The target was the ribonuclease P protein component from Cytophagales: MKFGFPVTERLKSKKIIQSLFPKGKDAFVYPIKVKYILHPTPSNTPPQVLFTVPKRTFKRAVDRNAIKRLLKEAYRLNKHLLHDEAGSYKIAYIAFVYIAKEKLPFDTIERKTISVFERLKG

The starting design was a nanobody, numbered sequentially along its chain: EVKLVESGGGLVQPGGSLRLSCAASGFTFSEYDIGWYRQTPGKQRDLVADILTNGKAIYGDSVKGRFTISRDNTKNTVYLQMNSLKPEDTAVYYCAADKFSPELVIYWGQGTQVTVSS

The two are predicted to dock like this:
Amino acid sequence: MKFGFPVTERLKSKKIIQSLFPKGKDAFVYPIKVKYILHPTPSNTPPQVLFTVPKRTFKRAVDRNAIKRLLKEAYRLNKHLLHDEAGSYKIAYIAFVYIAKEKLPFDTIERKTISVFERLKG
Amino acid sequence: EVKLVESGGGLVQPGGSLRLSCAASGFTFSEYDIGWYRQTPGKQRDLVADILTNGKAIYGDSVKGRFTISRDNTKNTVYLQMNSLKPEDTAVYYCAADKFSPELVIYWGQGTQVTVSS
Repeated sequence: MKFGFPVTERLKSKKIIQSLFPKGKDAFVYPIKVKYILHPTPSNTPPQVLFTVPKRTFKRAVDRNAIKRLLKEAYRLNKHLLHDEAGSYKIAYIAFVYIAKEKLPFDTIERKTISVFERLKG
Repeated sequence: EVKLVESGGGLVQPGGSLRLSCAASGFTFSEYDIGWYRQTPGKQRDLVADILTNGKAIYGDSVKGRFTISRDNTKNTVYLQMNSLKPEDTAVYYCAADKFSPELVIYWGQGTQVTVSS
């Protein structure tokens, strides 16, 4: 059993990121907002993911990086919820945006990440 | 005039029970996920339970099996039934309402104190 987060699952394409925020679908479960784009048809390709913490809310890079680490860990441990029984993925690209004005504990971030995944299933 | 008003807090002995209520007004209640959070002085606010618009409930690890969240959309109220209370459950409990939308909307209540001690 593997809870890895390999480089191939990290969204880095500038072109895709530039389209994701204006054109992507929204889902919101406090303290997390997601922007996402679906595969045209379900695919064996896992989603490419990025995590962002707005500078306007957390001015210090150390605080933003700490929150990003919690978001990444919550995702890594629970990303298995994003594939169907056949191992196919509906989501191609997804961005997680932290929207709370305070640092929240990992258990809260993880439970709300699971809630986001439930919202994404419909 | 969004309002979330918590009630039902108080002092209770370990092993006891309390039922918290969160009465909401000023928004379309059925469109919001409602959560209970708790906070002790000097600590981060922590999720206790969340009930989604479709009725699905999510619980924090420390309360799973002891607490039950429910909602009544006809009364615009969310309940938290807290059983088998422990001193570690002592905190201010806050109700929060958040809505799935392009705009980031969340409302907080004022909080109600729960104290579990012998």

All structures and binding effects described here were predicted by computation, and none was measured.

Seemingly, the F100V variant had lower predicted affinity than the start, which remained the working design. In the binder's CDR3, F100 had rested against target A27 and R119. The shorter, branched valine may have fitted that surface poorly, but the variant could not be placed reliably enough to show new contacts.

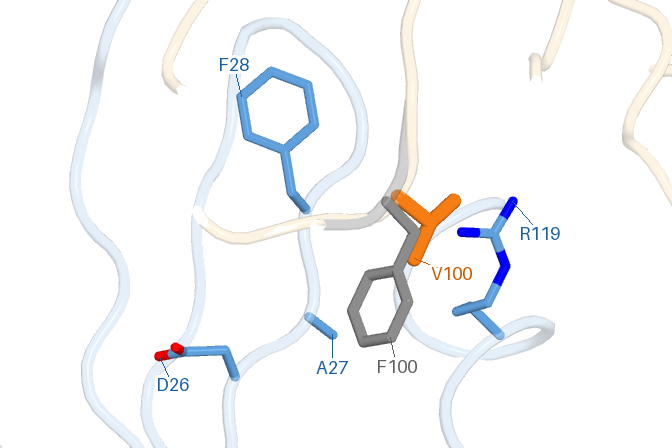
F100V is overlaid on the earlier pose, with the old side chain gray, the new one orange, and target D26, A27, F28 and R119 blue. Only one of the repeated predictions is pictured each time, with dashes for its possible hydrogen bonds; some don't hold up in repeat predictions, and the text doesn't count them.

For binding to the target, the combination of F100P, S101K and I106P was predicted to be detrimental. These CDR3 swaps replaced the ring on target A27 and R119, a serine that grazed target F28, and an isoleucine lying against target Y30. No dependable pose emerged, and the loss could not be assigned to one swap.

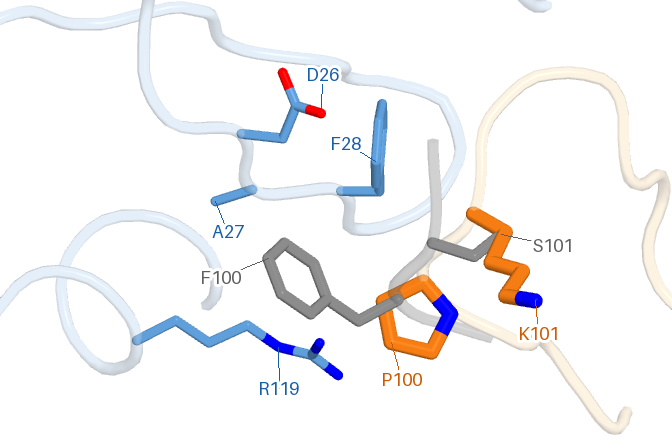
F100P and S101K are shown with target D26, A27, F28 and R119.

The variant with I58S, F100Q and S101N probably bound worse, as modelled. Polar side chains replaced two hydrophobic ones, CDR2's I58 against target R111 and F100 against target A27 and R119, while S101 grew beside target F28. Lost packing was a plausible cause, although the variant's position on the target was uncertain.

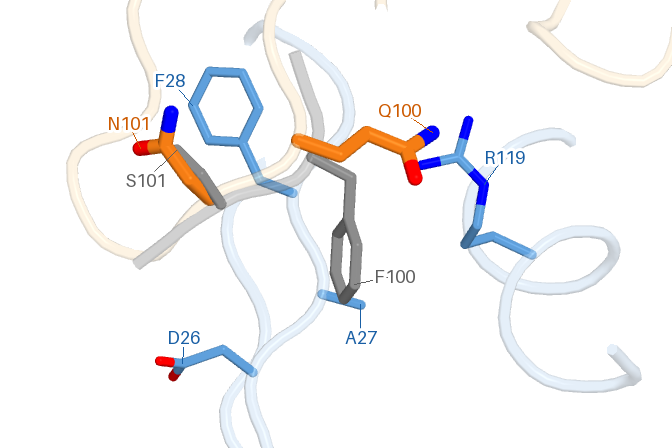
F100Q and S101N are overlaid on the earlier pose beside target A27, F28 and R119.

Carrying D33K, D98G and S101G, the modelled complex appeared less stable than the working design's. Binder D33, in CDR1, had formed a salt bridge with target R119, and D98, in CDR3, had hydrogen-bonded to the backbone of target Y30. Lysine would bring a like charge toward the arginine, while the glycines would remove a hydrogen-bonding group and could loosen CDR3. With no settled pose, any of these could have mattered.

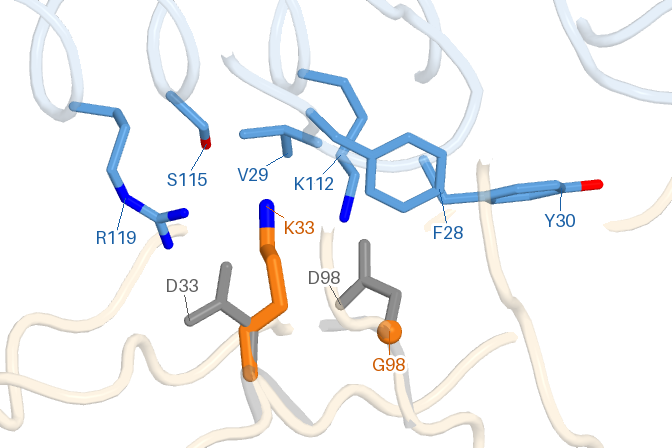
D33K and D98G are laid onto the earlier pose near target F28, Y30, K112 and R119.

D98Y was evaluated alone for its effect on binding, and the prediction was unfavorable. The variant had no trustworthy placement. The short aspartate had reached the backbone of target Y30, and a bulky tyrosine probably could not make that hydrogen bond from the same position.

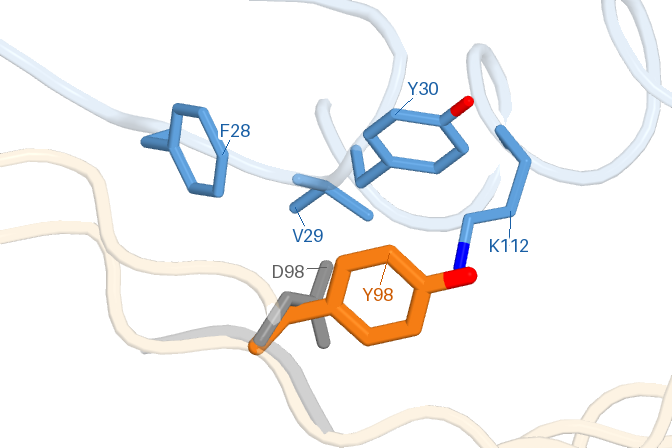
D98Y is overlaid on the earlier pose with target F28, V29, Y30 and K112.

The D33W variant, set against the working design, was a weaker predicted binder. It gave up the salt bridge to target R119 for a large neutral ring whose contacts could not be established. This suggested that the arginine was better served by a small acidic partner.

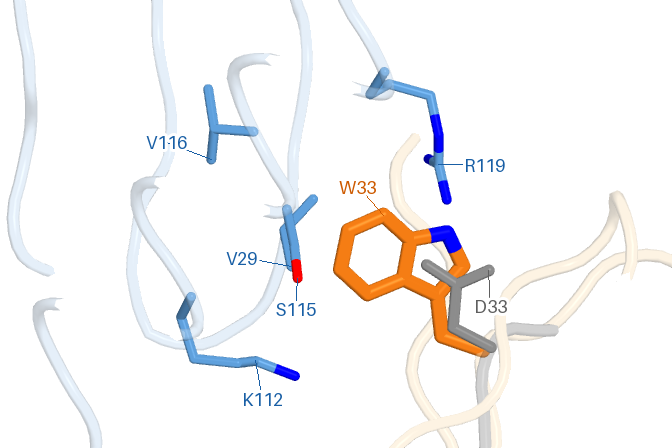
D33W is laid onto the earlier pose among target V29, K112, S115, V116 and R119.

With S101K alone, computed affinity seemed lower than the working design's. The serine had only brushed target F28, so lost contacts hardly explained the result, and the lysine's placement was unclear. A long, positive side chain may have suited this part of CDR3 poorly.

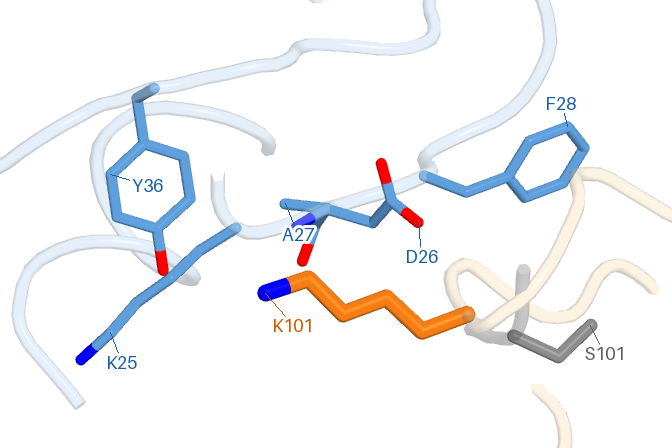
S101K is overlaid on the earlier pose near target K25, D26, F28 and Y36.

For predicted binding, K99F was detrimental. Binder K99, in CDR3, had made only a glancing contact with target F28, and the variant yielded no reliable pose. The contacts did not explain the loss.

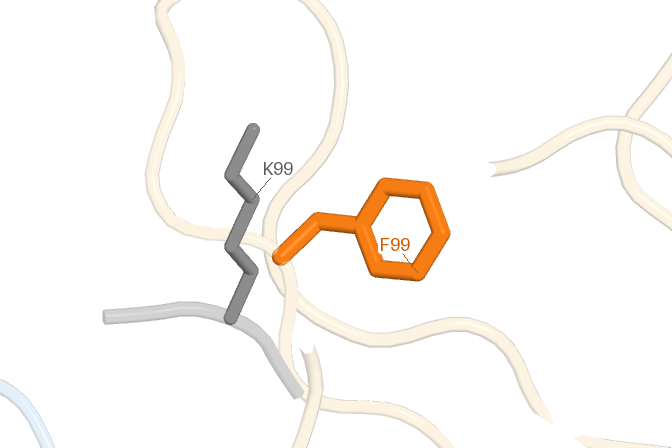
K99F is laid onto the earlier pose, with no target residue close enough to be drawn.

The D50F variant probably bound worse, according to the prediction. Binder D50, in CDR2, had paired with target K112 in a salt bridge. Where phenylalanine would sit was unresolved, but it offered no negative charge and presumably left the lysine less well compensated.

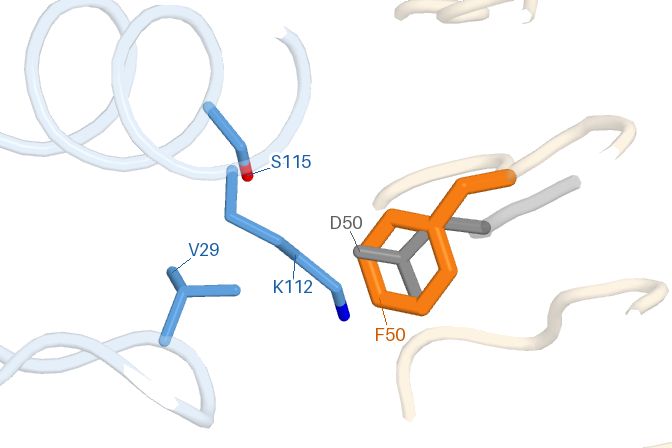
D50F is shown with target V29, K112 and S115.

With I58S alone, the computed complex appeared less stable, so the start was still the working design. Isoleucine had leaned on target R111, and an arginine offers a hydrocarbon stem as well as a charged tip. Serine was probably too small and polar to cover that surface, though no firm pose confirmed this.

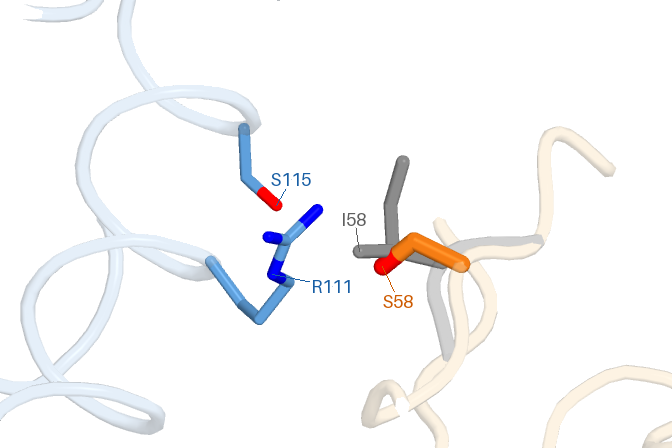
I58S is overlaid on the earlier pose beside target R111 and S115.

I58L was evaluated next, and the predicted effect on binding was favorable. Leucine kept the packing against target R111, and elsewhere binder D98 gained a contact with target V29. The differently branched side chain may have let the nanobody settle a little differently while preserving hydrophobic bulk. This variant became the working design.

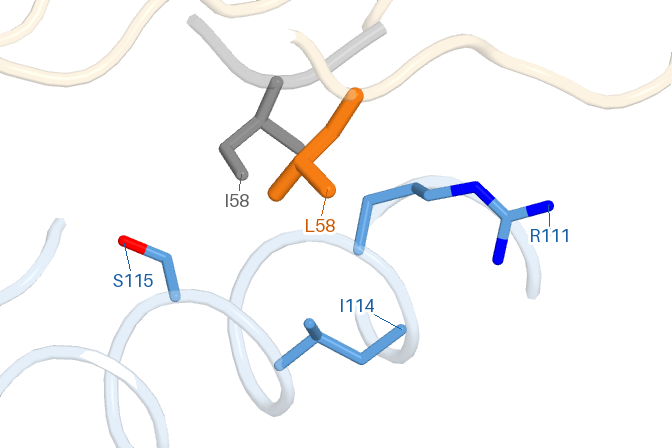
I58L is shown with target R111, I114 and S115.

The variant with L58I, F100P and L104P, set against that working design, was a stronger predicted binder. The restored I58 still lay against target R111. F100 had by then contacted target A27, V29 and R119, whereas P100 kept R119 and formed a backbone-to-backbone hydrogen bond with target F28. Binder P104, also in CDR3, covered target F28 and I99 as leucine had.

Elsewhere, binder S101 lost its own backbone bond to target F28, and binder D98 shifted its packing from target V29 to F28. In the framework, Y37 gained a hydrogen bond to target K112, while Q44 stopped packing against target K103. The prolines may have held CDR3 in a shape suited to the target strand, but neither was tested alone. F100P had also appeared in a losing combination, so its companions evidently mattered. All three swaps were carried forward, making the working design the start plus F100P and L104P.

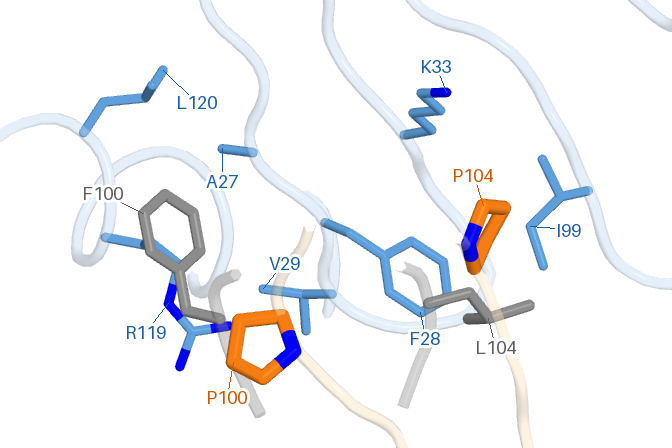
F100P and L104P are shown with target A27, F28, V29, I99 and R119.

Seemingly, the variant with D33A, D98A and P100A had far lower predicted affinity than the working design. The alanines removed the acid paired with target R119, the side chain that engaged target F28 and Y30, and the proline that bonded through its backbone to F28. No credible pose remained, and each swap's share of the loss was unknown.

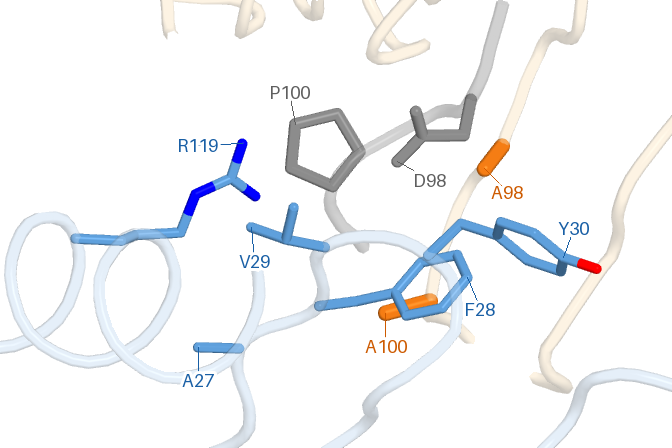
D98A and P100A are shown with target A27, F28, V29, Y30 and R119.

For binding to the target, P104W was predicted to be strongly detrimental. The compact proline had nestled against target F28 and I99, while the tryptophan variant could not be positioned with confidence. Since leucine had also fitted here, excess bulk was a likely cause, perhaps along with the loss of proline's restraint on the loop.

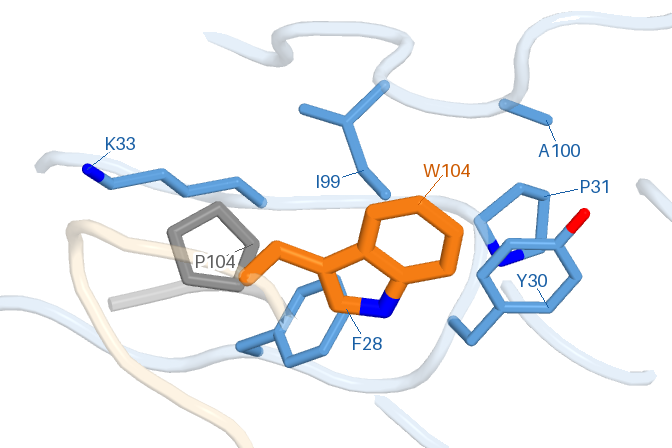
P104W is overlaid on the earlier pose near target F28, Y30, K33 and I99.

The L52Y variant probably bound about as well as the working design, as modelled. In CDR2, leucine had scarcely reached target S115 and R119, whereas tyrosine both packed against S115 and hydrogen-bonded to it. Meanwhile, framework D61 lost its packing and backbone hydrogen bond with target D107. The gain and loss may have cancelled, and the swap was not kept.

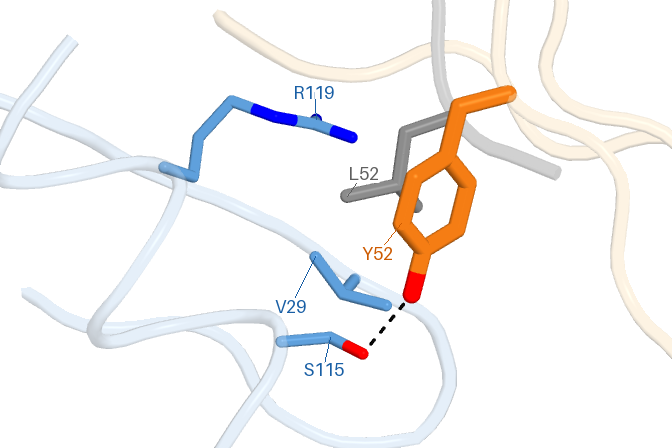
L52Y is shown with target V29, S115 and R119.

Carrying K99L, the modelled complex appeared about as stable as the working design's. Lysine had merely skimmed target F28, and leucine made no lasting contact with the target. The charge therefore seemed dispensable, and the earlier loss with K99F may have reflected the ring's shape or the different CDR3 around it. The binder kept K99.

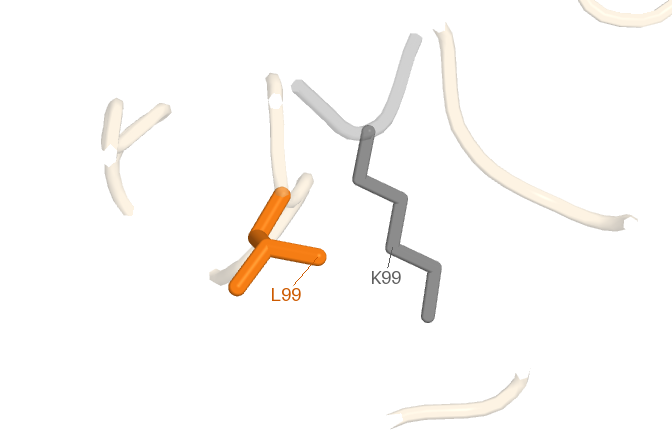
K99L is shown with no target residue near enough to be drawn.

D50E, L52E and D98T were evaluated together, and the binding prediction was strongly unfavorable. Binder D50 had packed against target K112 as well as pairing with its charge, and the longer glutamate may have spoiled that fit. L52E put another acid nearby, and D98T altered the side chain that met target F28 and Y30. Without a reliable pose or single swaps, these effects could not be separated.

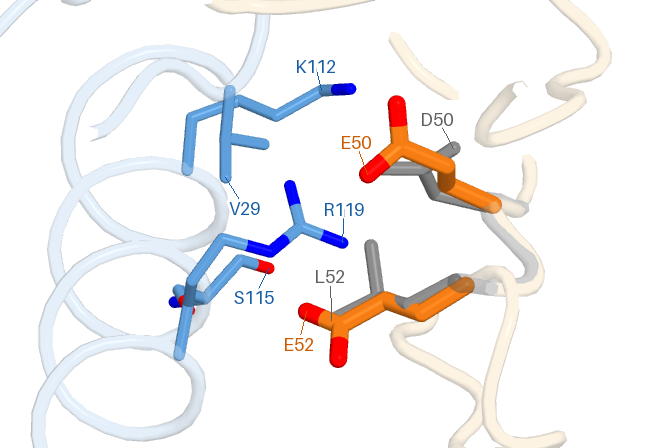
D50E and L52E are laid onto the earlier pose with target V29, K112, S115 and R119.

The P100N variant, set against the working design, was predicted to be a stronger binder. Asparagine hydrogen-bonded to the backbone of target F28 and stayed against target R119, while the backbone of binder P102 gained a hydrogen bond to target K33. Releasing proline's constraint may have let CDR3 adjust while keeping hold of the strand. The swap was kept.

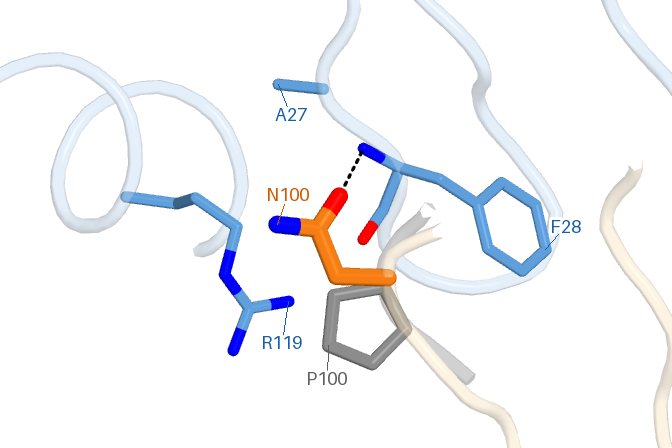
P100N is shown with target A27, F28 and R119.

This variant was the best overall. It differed from the start by F100N and L104P, and it was predicted to bind far better, with a confidently modelled interface.

Its sequence was: EVKLVESGGGLVQPGGSLRLSCAASGFTFSEYDIGWYRQTPGKQRDLVADILTNGKAIYGDSVKGRFTISRDNTKNTVYLQMNSLKPEDTAVYYCAADKNSPEPVIYWGQGTQVTVSS

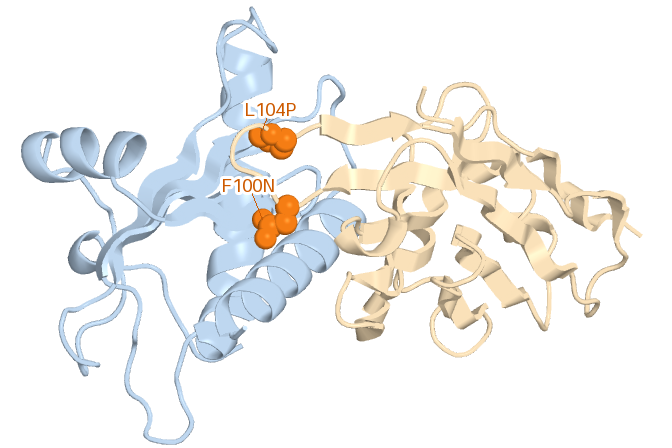
The final complex is shown with the target pale blue, the binder pale orange, and the side chains changed by F100N and L104P as orange spheres.

Overall, the predictions favored a CDR3 fitted closely to target F28 through Y30. That meant aspartate at binder position 98 and asparagine at 100 for hydrogen bonds to the target backbone, and a compact nonpolar residue at 104, proline in the best design, against F28. They also favored aspartates at binder positions 33 and 50, opposite target R119 and K112, and isoleucine or leucine at 58 against target R111.

Further support came from binder Y37, I106 and W108 around target Y30, framework residues 44 to 47 along target E102 to K112, and binder K56 paired with target E118, although none was tested individually. Tyrosine at binder position 52 and leucine at 99 were tolerated without benefit. The predictions argued against aromatic replacements for the acids at 33, 50 and 98, and against serine at 58, phenylalanine at 99, valine at 100, lysine at 101 and tryptophan at 104.